# Shaping an antibody interface against RsfS

The starting design is an antibody Fv modelled with loops from both VH and VL resting against ribosomal silencing factor RsfS from Eubacteriales. The structures are computed, so every binding effect described here is a prediction rather than a measurement.

Target: MTSLELAKEAAKILDSKKGIDIQAIGVREVTTLADYFVIAAGGSGTQVKALADEVEFQFKQLGISPNHIEGHRSNTWILLDYGNVVVHVFLKETRDFYDLERLWQDGEQIDLSSVLE

Starting design: VH: EVQLLESGGGLVQPGGSLRLSCAASGFTFSNFYMSWVRQAPGKGLEWVSSIRGSSGTTYYADSVKGRFTISRDNSKNTLYLQMNSLRAEDTAVYYCARLGNPFSLDPEYQPVWGQGTTVTVSS VL: QAVLTQPASLSASPGASASLTCTLRSGISVGRRAIYWYQQKPGSPPQYLLRYFSDSNKQQGSGVPSRFSGSKDASANAGILLISGLQSEDEADYYCMIEHRNNYVFGGGTKLTVL

Here is the predicted structure of the unmutated complex.
């Protein structure tokens, strides 16, 4: 499974659980850290956790385990590091979501229209 | 405890070759991109090259492209730098480094530096 | 044109504060970059101090005293390392670093002298 295919799969999973403002950003030309970031928001801390848990669960069914999960105690930001693809789930109103998106805004916005409902 | 230990430095003539190694311990090496950073005598720090953990994607400073090759052996927790066509300006202390990332707050993800190994390119 | 510019030297008294600047080249916004700071003493490798992107996205290095802190001055397009309550052991070279277009770039370094 290519990095782009994995990023799109993460976006599809997030959409199936009603993730908000789902984006995929190509960052290979911007940073050495990953090929794609997938960013979504939840409307509550409970939804943020549910979104991240579903990505982890569905990826485990595909035989894909994360290198690192960084779960912040408040459920305002959860990070799933899959190496070439990093998934971020934010509480929609948090400054962390806005600031992290600003950090990567020079990346390539990926067209997700084929995978989002 | 995270540790990085470089080796393989030495004296070499211009046009020569040298291979540096960096032994890593105390962390899951394959999860992290790794870097080489050098410091010429009396000068500042200069990034040389980086390599990703899983994909093996490599990145080079313009000053070394085509002459240096970064590689890693994840089964041996070892990072390498093959240096060819060496020039006097390559004389430096070479550091193995795990440089940080801007999206992790985990203390285990913070930057770590080795002790360095000295490369001298002289006639 | 240097990507990062640091003053070559800075002096300050024990107990005072030092504000070390790291100015980004025109065309590279400090607001879009995480700024890493390293301390280096003579004969030793660099040591990680901290990273600052924003108040919500920052990291203090393990064992680094809270008197070391990072910030940004957007009007000057600069990252700032503040060292308060200066001690004699703070005398060192200080480097900033960013990632820019898949390259890591260091500033030229500032030699801090504690008089």
């Amino acid at each position: 499974m290519t990095s782009l295919e994995l990023a799109k799969e993460a976006a599809k999973i997030l959409d199936s659980k009603k993730g908000i403002d789902i984006q995929a950003i190509g960052v290979r030309e911007v940073t050495t850290l990953a090929d794609y970031f997938v960013i979504a928001a939840g409307g509550s801390g409970t939804q943020v956790k549910a979104l991240a848990d579903e990505v982890e669960f569905q990826f485990k069914q595909l035989g894909i385990s994360p290198n690192h999960i960084e779960g912040h105690r408040s459920n305002t930001w959860i990070l799933l590091d899959y190496g070439n693809v990093v998934v971020h789930v934010f509480l929609k109103e948090t400054r962390d979501f806005y600031d992290l998106e600003r950090l990567w805004q020079d990346g390539e916005q990926i067209d997700l229209s084929s995978v989002l409902e | 405890e995270v540790q990085l230990l470089e080796s393989g430095g030495g004296l070499v003539q211009p046009g020569g070759s040298l291979r540096l190694s960096c032994a890593a311990s105390g962390f899951t090496f394959s999860n992290f991109y790794m870097s080489w950073v050098r410091q010429a005598p009396g000068k500042g720090l200069e990034w040389v090259s980086s390599i990703r953990g899983s994909s093996g994607t490599t990145y080079y400073a313009d000053s070394v492209k085509g002459r240096f090759t970064i590689s890693r052996d994840n089964s041996k927790n070892t990072l390498y730098l093959q240096m060819n066509s060496l020039r006097a300006e390559d004389t430096a202390v070479y550091y193995c480094a795990r440089l940080g990332n801007p999206f992790s707050l985990d203390p285990e993800y913070q930057p770590v530096w080795g002790q360095g190994t000295t490369v001298t390119v002289s006639s | 044109q240097a990507v990062l510019t640091q003053p070559a030297s800075l002096s300050a008294s024990p107990g005072a504060s030092a504000s070390l600047t790291c100015t980004l080249r025109s065309g590279i916004s400090v607001g879009r970059r995480a700024i890493y700071w390293y301390q280096q003493k003579p004969g030793s490798p660099p040591q990680y101090l901290l990273r600052y992107f924003s108040d919500s996205n920052k990291q203090q290095g393990s064992g680094v005293p809270s008197r070391f802190s990072g910030s940004k001055d957007a009007s000057a397009n600069a990252g700032i390392l503040l060292i308060s309550g200066l001690q004699s052991e703070d005398e060192a070279d200080y480097y900033c670093m960013i990632e820019h277009r898949n390259n890591y770039v260091f500033g030229g370094g500032t030699k801090l002298t504690v008089l």

Numbering runs sequentially along each chain. At the centre, CDR-H3 sets VH P102 and F103 against a largely hydrophobic target patch that includes L33, F37 and V86, then runs past target H68 and E70. VL CDR-L3 meets target residues 28 to 32, while CDR-L1 and CDR-L2 face residues 96 to 106.

Each variant is made from, and compared with, the incumbent, meaning the best design so far.

## 1. What does VH L to T at position 105 do?

The variant ranks worse and is dropped. In CDR-H3, leucine lies against target H72 and hydrogen-bonds through its backbone to target E70. The shorter threonine may cover the histidine less well, but no reliable model is available to check.

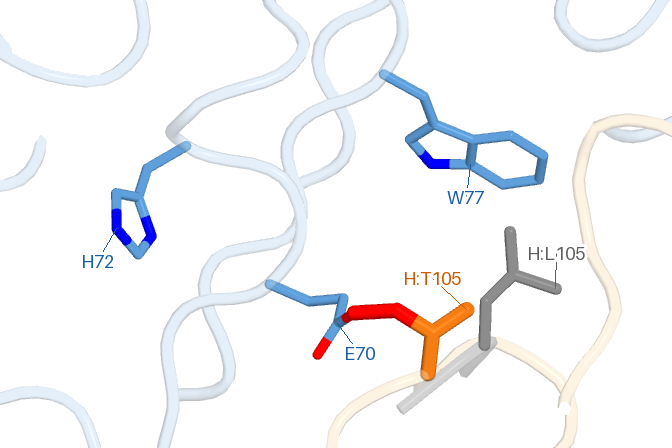
VH L to T at position 105 is shown near target E70, H72 and W77, with the old side chain gray, the new one orange and the target blue. Dashes in these pictures mark polar contacts in a single prediction; a bond that most other predictions lack is treated as absent in the text.

## 2. How do VH R to S at position 52, VH L to Y at position 105 and VL Y to D at position 104 fare?

Predicted affinity decreases sharply, and the incumbent stays. VH R52 in CDR-H2 forms a salt bridge with target D35 and hydrogen-bonds to N84 and the T32 and A34 backbone. VH L105 meets target H72, and VL Y104 bonds to target T32. Losing the arginine network is a plausible cost, but the variant's placement is uncertain and the effects cannot be separated.

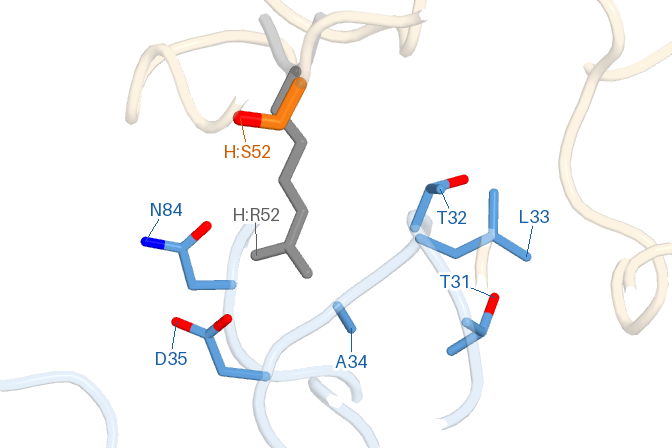
VH R to S at position 52 is laid onto the earlier pose, near target T32, A34, D35 and N84.

## 3. What follows from VL N to R at position 102?

This substitution is predicted to boost binding greatly and is kept. The CDR-L3 asparagine bonds to the target backbone at R28, E29 and T31. Arginine retains the R28 bond, lies along E29 through T32 and forms a salt bridge with E29. Its length and positive charge appear to suit this loop.

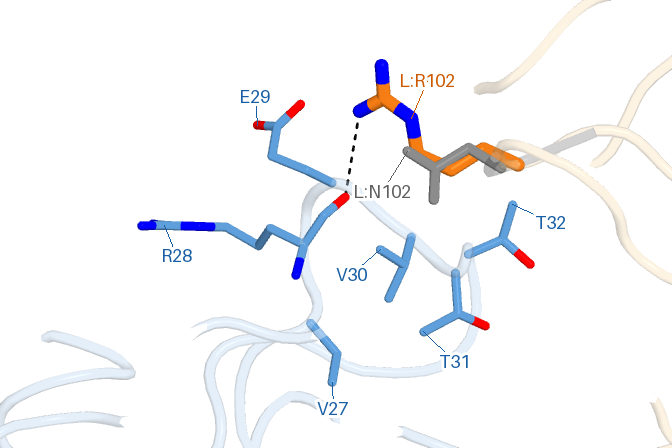
VL N to R at position 102 is shown beside target V27 through T32.

## 4. How does VL R to Y at position 33 compare?

It ranks better and joins the incumbent. By now the CDR-L1 arginine only grazes target D106, and tyrosine makes similarly faint contact with target L103. These contacts do not explain the gain.

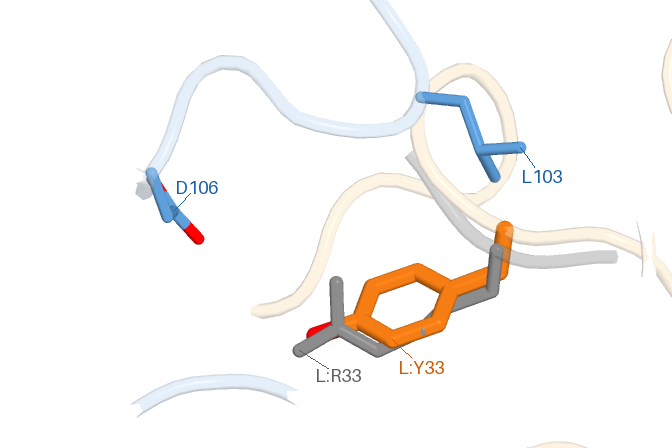
VL R to Y at position 33 is shown with target L103 and D106.

## 5. What happens with VL S to F at position 56, R to N at position 102 and Y to L at position 104?

The variant is predicted to bind far worse and is discarded. VL position 56 trades a hydrogen bond with target D99 for contact with F97, while VL position 104 loses its faint touch on target T32 and L33. VL N102 regains backbone bonds but gives up the salt bridge to target E29. Variant 3 suggests that this reversal accounts for much of the loss.

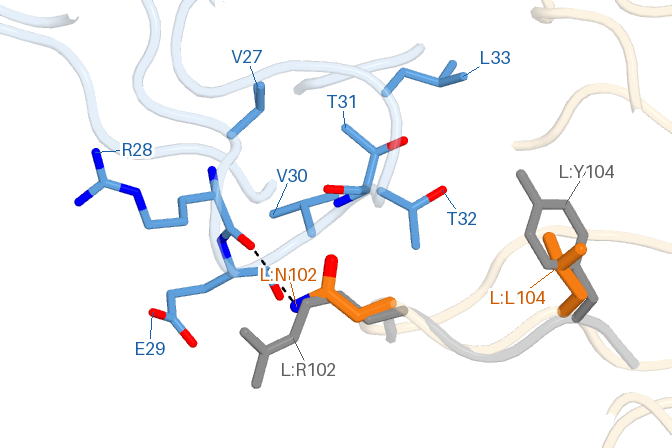
VL R to N at position 102 and Y to L at position 104 appear beside target V27 through L33.

## 6. What does VH Y to D at position 109 do?

It is expected to reduce affinity greatly, so tyrosine stays. The CDR-H3 ring rests on target H68, whereas aspartate finds no lasting partner. VH D106 also loses its hold on H68, suggesting that the ring helps position the loop.

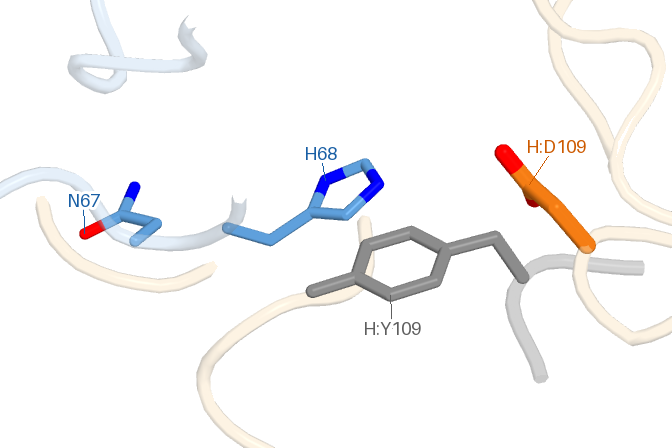
VH Y to D at position 109 is shown with target N67 and H68.

## 7. How do VH F to V at position 103, VH S to N at position 104 and VL R to K at position 32 fare?

Together they rank far worse and are dropped. Valine reaches target W104 but loses L33, F37 and V86. Asparagine touches target E70 without serine's hydrogen bond, while lysine preserves the salt bridge to target D106. An underfilled hydrophobic patch is a plausible cause, though no substitution is tested alone.

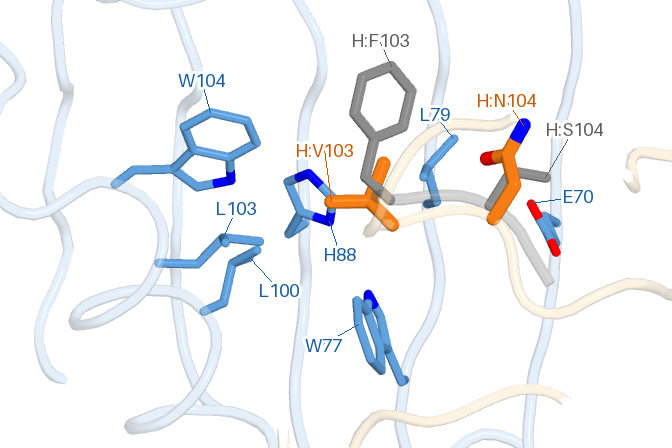
VH F to V at position 103 and S to N at position 104 appear with target E70, L79, H88 and W104.

## 8. What follows from VH F to Y at position 103, VL F to Q at position 53 and VL S to Y at position 56?

Predicted affinity increases, and all three carry forward. VH Y103 keeps a ring in the central patch, exchanging target L33 and L79 for W77 and W104. In CDR-L2, glutamine adds hydrogen bonds to target D99 that the phenylalanine side chain cannot make. VL Y56 gives up serine's D99 bond to lie against target F97 and Y98, whose backbones now bond to VL S54 and N57. The chemistry seems better matched, but credit belongs to the set.

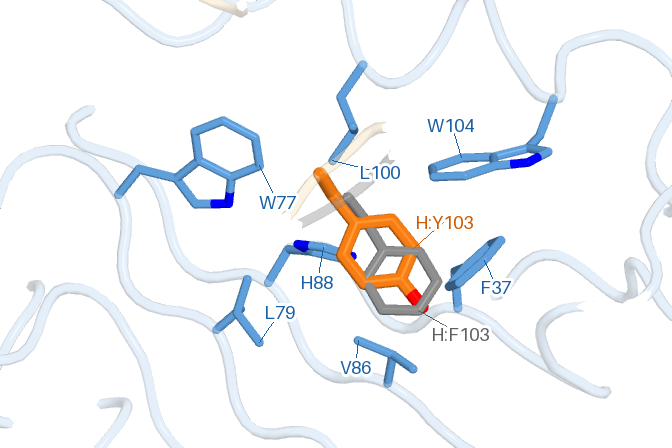
VH F to Y at position 103 is shown among target F37, W77, V86, H88 and W104.

## 9. How does VH Y to N at position 109 compare?

It is predicted to diminish binding and is not kept. Asparagine hydrogen-bonds to target H68 and E70, but the ring's packing against H68 disappears. Taken with variant 6, this suggests that a broad side chain serves better here than a small polar one.

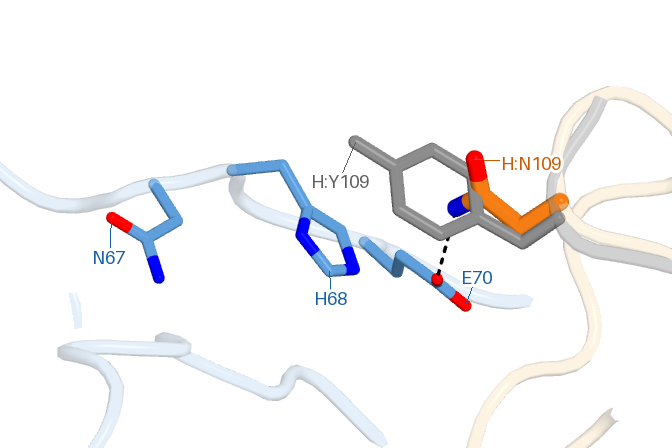
VH Y to N at position 109 is shown with target N67, H68 and E70.

## 10. What does VH N to I at position 31 do?

Predicted affinity is essentially unchanged, and the incumbent stays. Both residues touch target N67 from CDR-H1, but only asparagine bonds to its backbone. That bond appears dispensable, or is offset by isoleucine's packing.

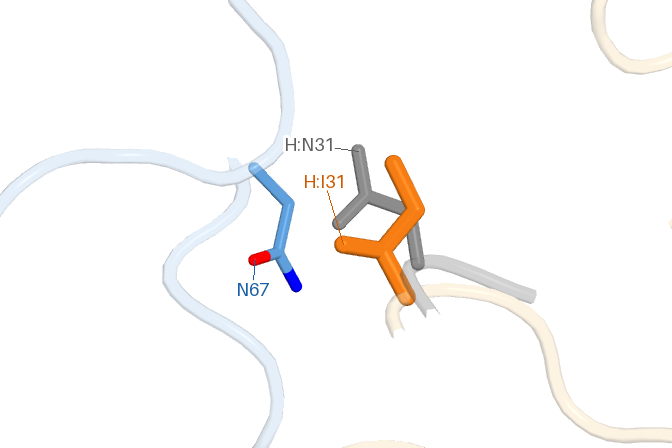
VH N to I at position 31 is shown beside target N67.

## 11. What happens with VH Y to F at position 103, VL Y to F at position 56 and VL R to Q at position 102?

The combination ranks worse and is set aside. Both phenylalanines retain the packing partners of the tyrosines they replace. Glutamine still follows the target loop but loses the E29 salt bridge and T32 contact. The missing charge is a likely cost, although the lost hydroxyls may contribute.

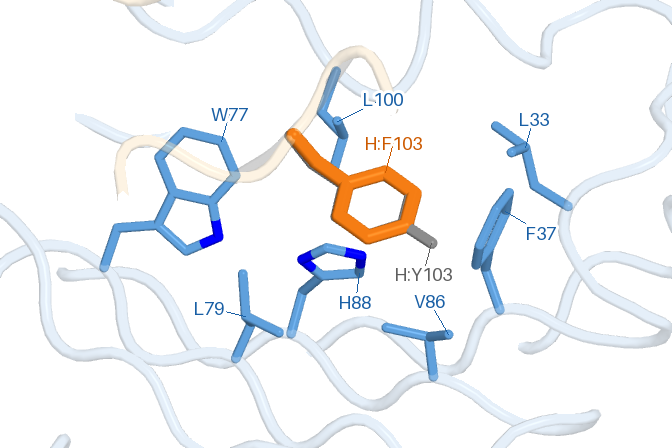
VH Y to F at position 103 is shown among target L33, F37, W77, V86 and H88.

## 12. How do VH Y to I at position 103, VH S to H at position 104 and VL R to S at position 32 fare?

They are expected to reduce affinity, and none is kept. Isoleucine loses target W77 and W104, while serine bonds to target Q105 but cannot replace the salt bridge to D106. Histidine keeps a bond to target E70 and adds one to D81, apparently without making up for the other changes.

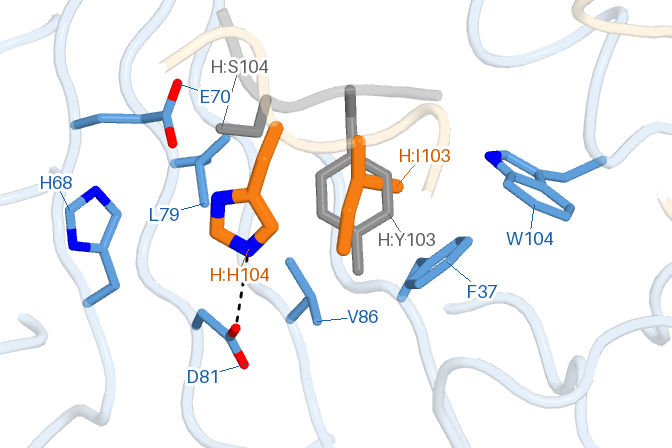
VH Y to I at position 103 and S to H at position 104 appear with target F37, E70, D81 and W104.

## 13. What follows from VL Y to H at position 56?

The variant ranks about level, so tyrosine remains. Either ring lies against target F97 and Y98, suggesting that this CDR-L2 site accepts more than one flat side chain.

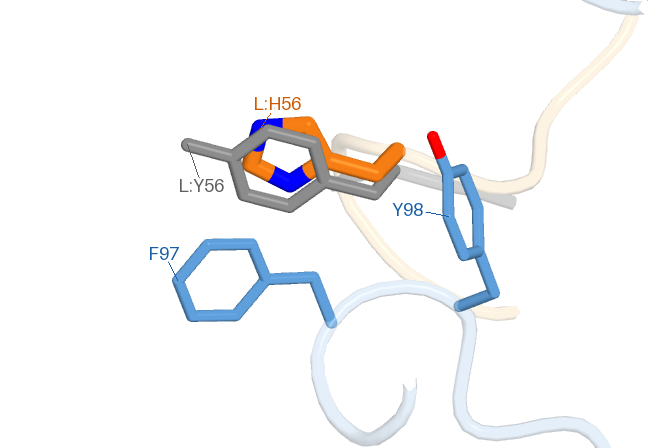
VL Y to H at position 56 is shown with target F97 and Y98.

## 14. What does VL E to G at position 99 do?

Predicted affinity decreases steeply, and glutamate stays. From CDR-L3 it hydrogen-bonds to target T31, T32 and the T32 backbone, whereas glycine holds no stable contact. The carboxylate probably anchors this loop by accepting hydrogen bonds, and glycine may also loosen CDR-L3.

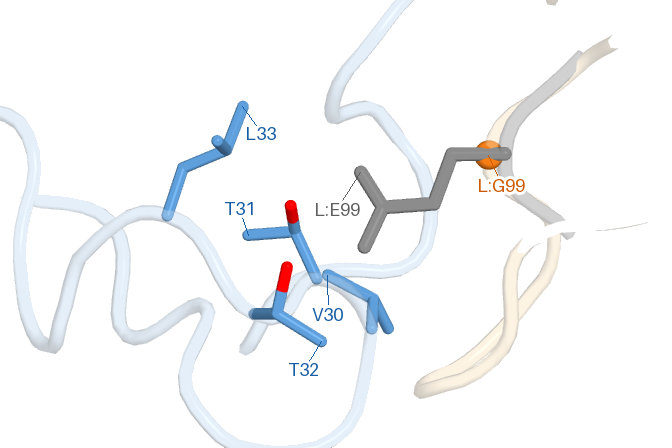
VL E to G at position 99 is shown beside target V30 through L33.

## 15. How does VH N to Y at position 101 compare?

It is predicted to bind about equally well and is not adopted. Both residues touch target L33 from CDR-H3, and the larger ring finds no additional partner.

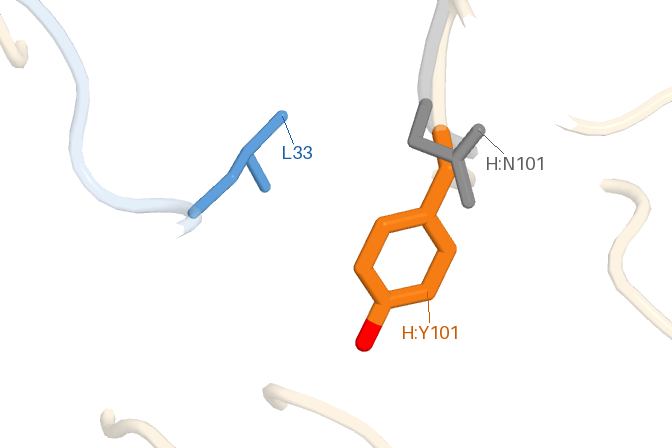
VH N to Y at position 101 is shown with target L33.

## 16. What happens with VH Y to V at position 33?

The substitution is expected to enhance affinity and is kept. In CDR-H1, tyrosine touches target L33, while valine meets both T32 and L33. VH R52 also gains contact with L33, VL R102 exchanges its bond to target R28 for one to V30, and VL Y104 loses packing against target T32. The compact side chain may let this target loop settle more snugly.

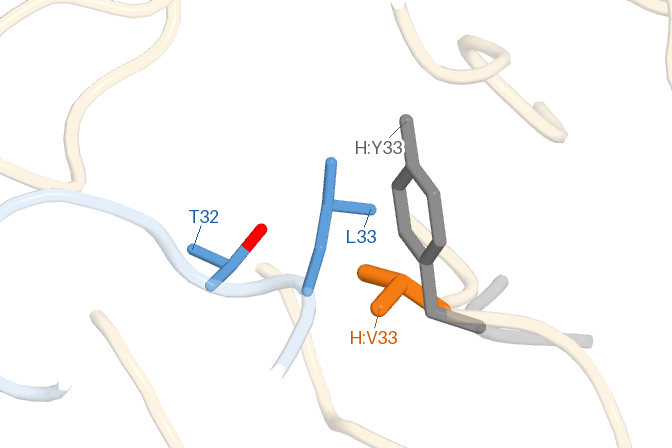
VH Y to V at position 33 is shown with target T32 and L33.

## The best design

Variant 16 ranks best overall and far better than the start. It carries VH V33 and Y103 with VL Y33, Q53, Y56 and R102, and its interface is modelled with confidence.

Final design: VH: EVQLLESGGGLVQPGGSLRLSCAASGFTFSNFVMSWVRQAPGKGLEWVSSIRGSSGTTYYADSVKGRFTISRDNSKNTLYLQMNSLRAEDTAVYYCARLGNPYSLDPEYQPVWGQGTTVTVSS VL: QAVLTQPASLSASPGASASLTCTLRSGISVGRYAIYWYQQKPGSPPQYLLRYQSDYNKQQGSGVPSRFSGSKDASANAGILLISGLQSEDEADYYCMIEHRRNYVFGGGTKLTVL

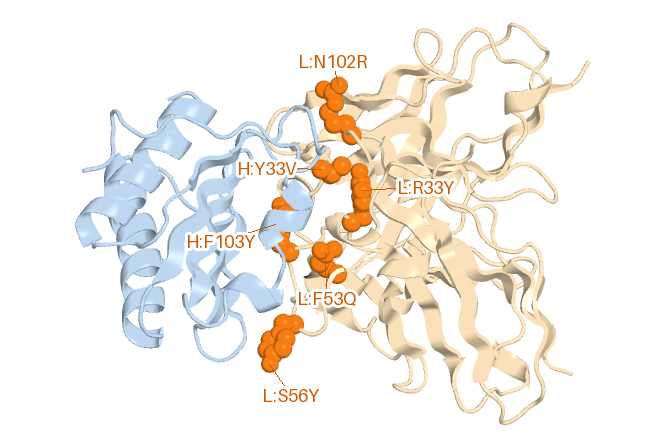
The final complex shows the target in pale blue and the binder in pale orange, with side chains that differ from the start as orange spheres.

## What RsfS wants from a binder

At the centre, the predictions favor an aromatic ring at VH 103 for the patch around target F37 and V86, tyrosine at VH 109 against target H68, and leucine over threonine at VH 105.

Along target residues 28 to 35, they favor arginine at VL 102 to pair with E29, glutamate at VL 99 to bond with the threonines, and compact valine at VH 33. Support for VH R52, VL R32, polar VL Q53 and a ring at VL 56 is less direct, since it comes from combined substitutions.

The predictions argue against removing the charged anchors or shrinking the central rings, even in exchange for new hydrogen bonds. VH 31 and 101 appear more forgiving, at least for the replacements tried.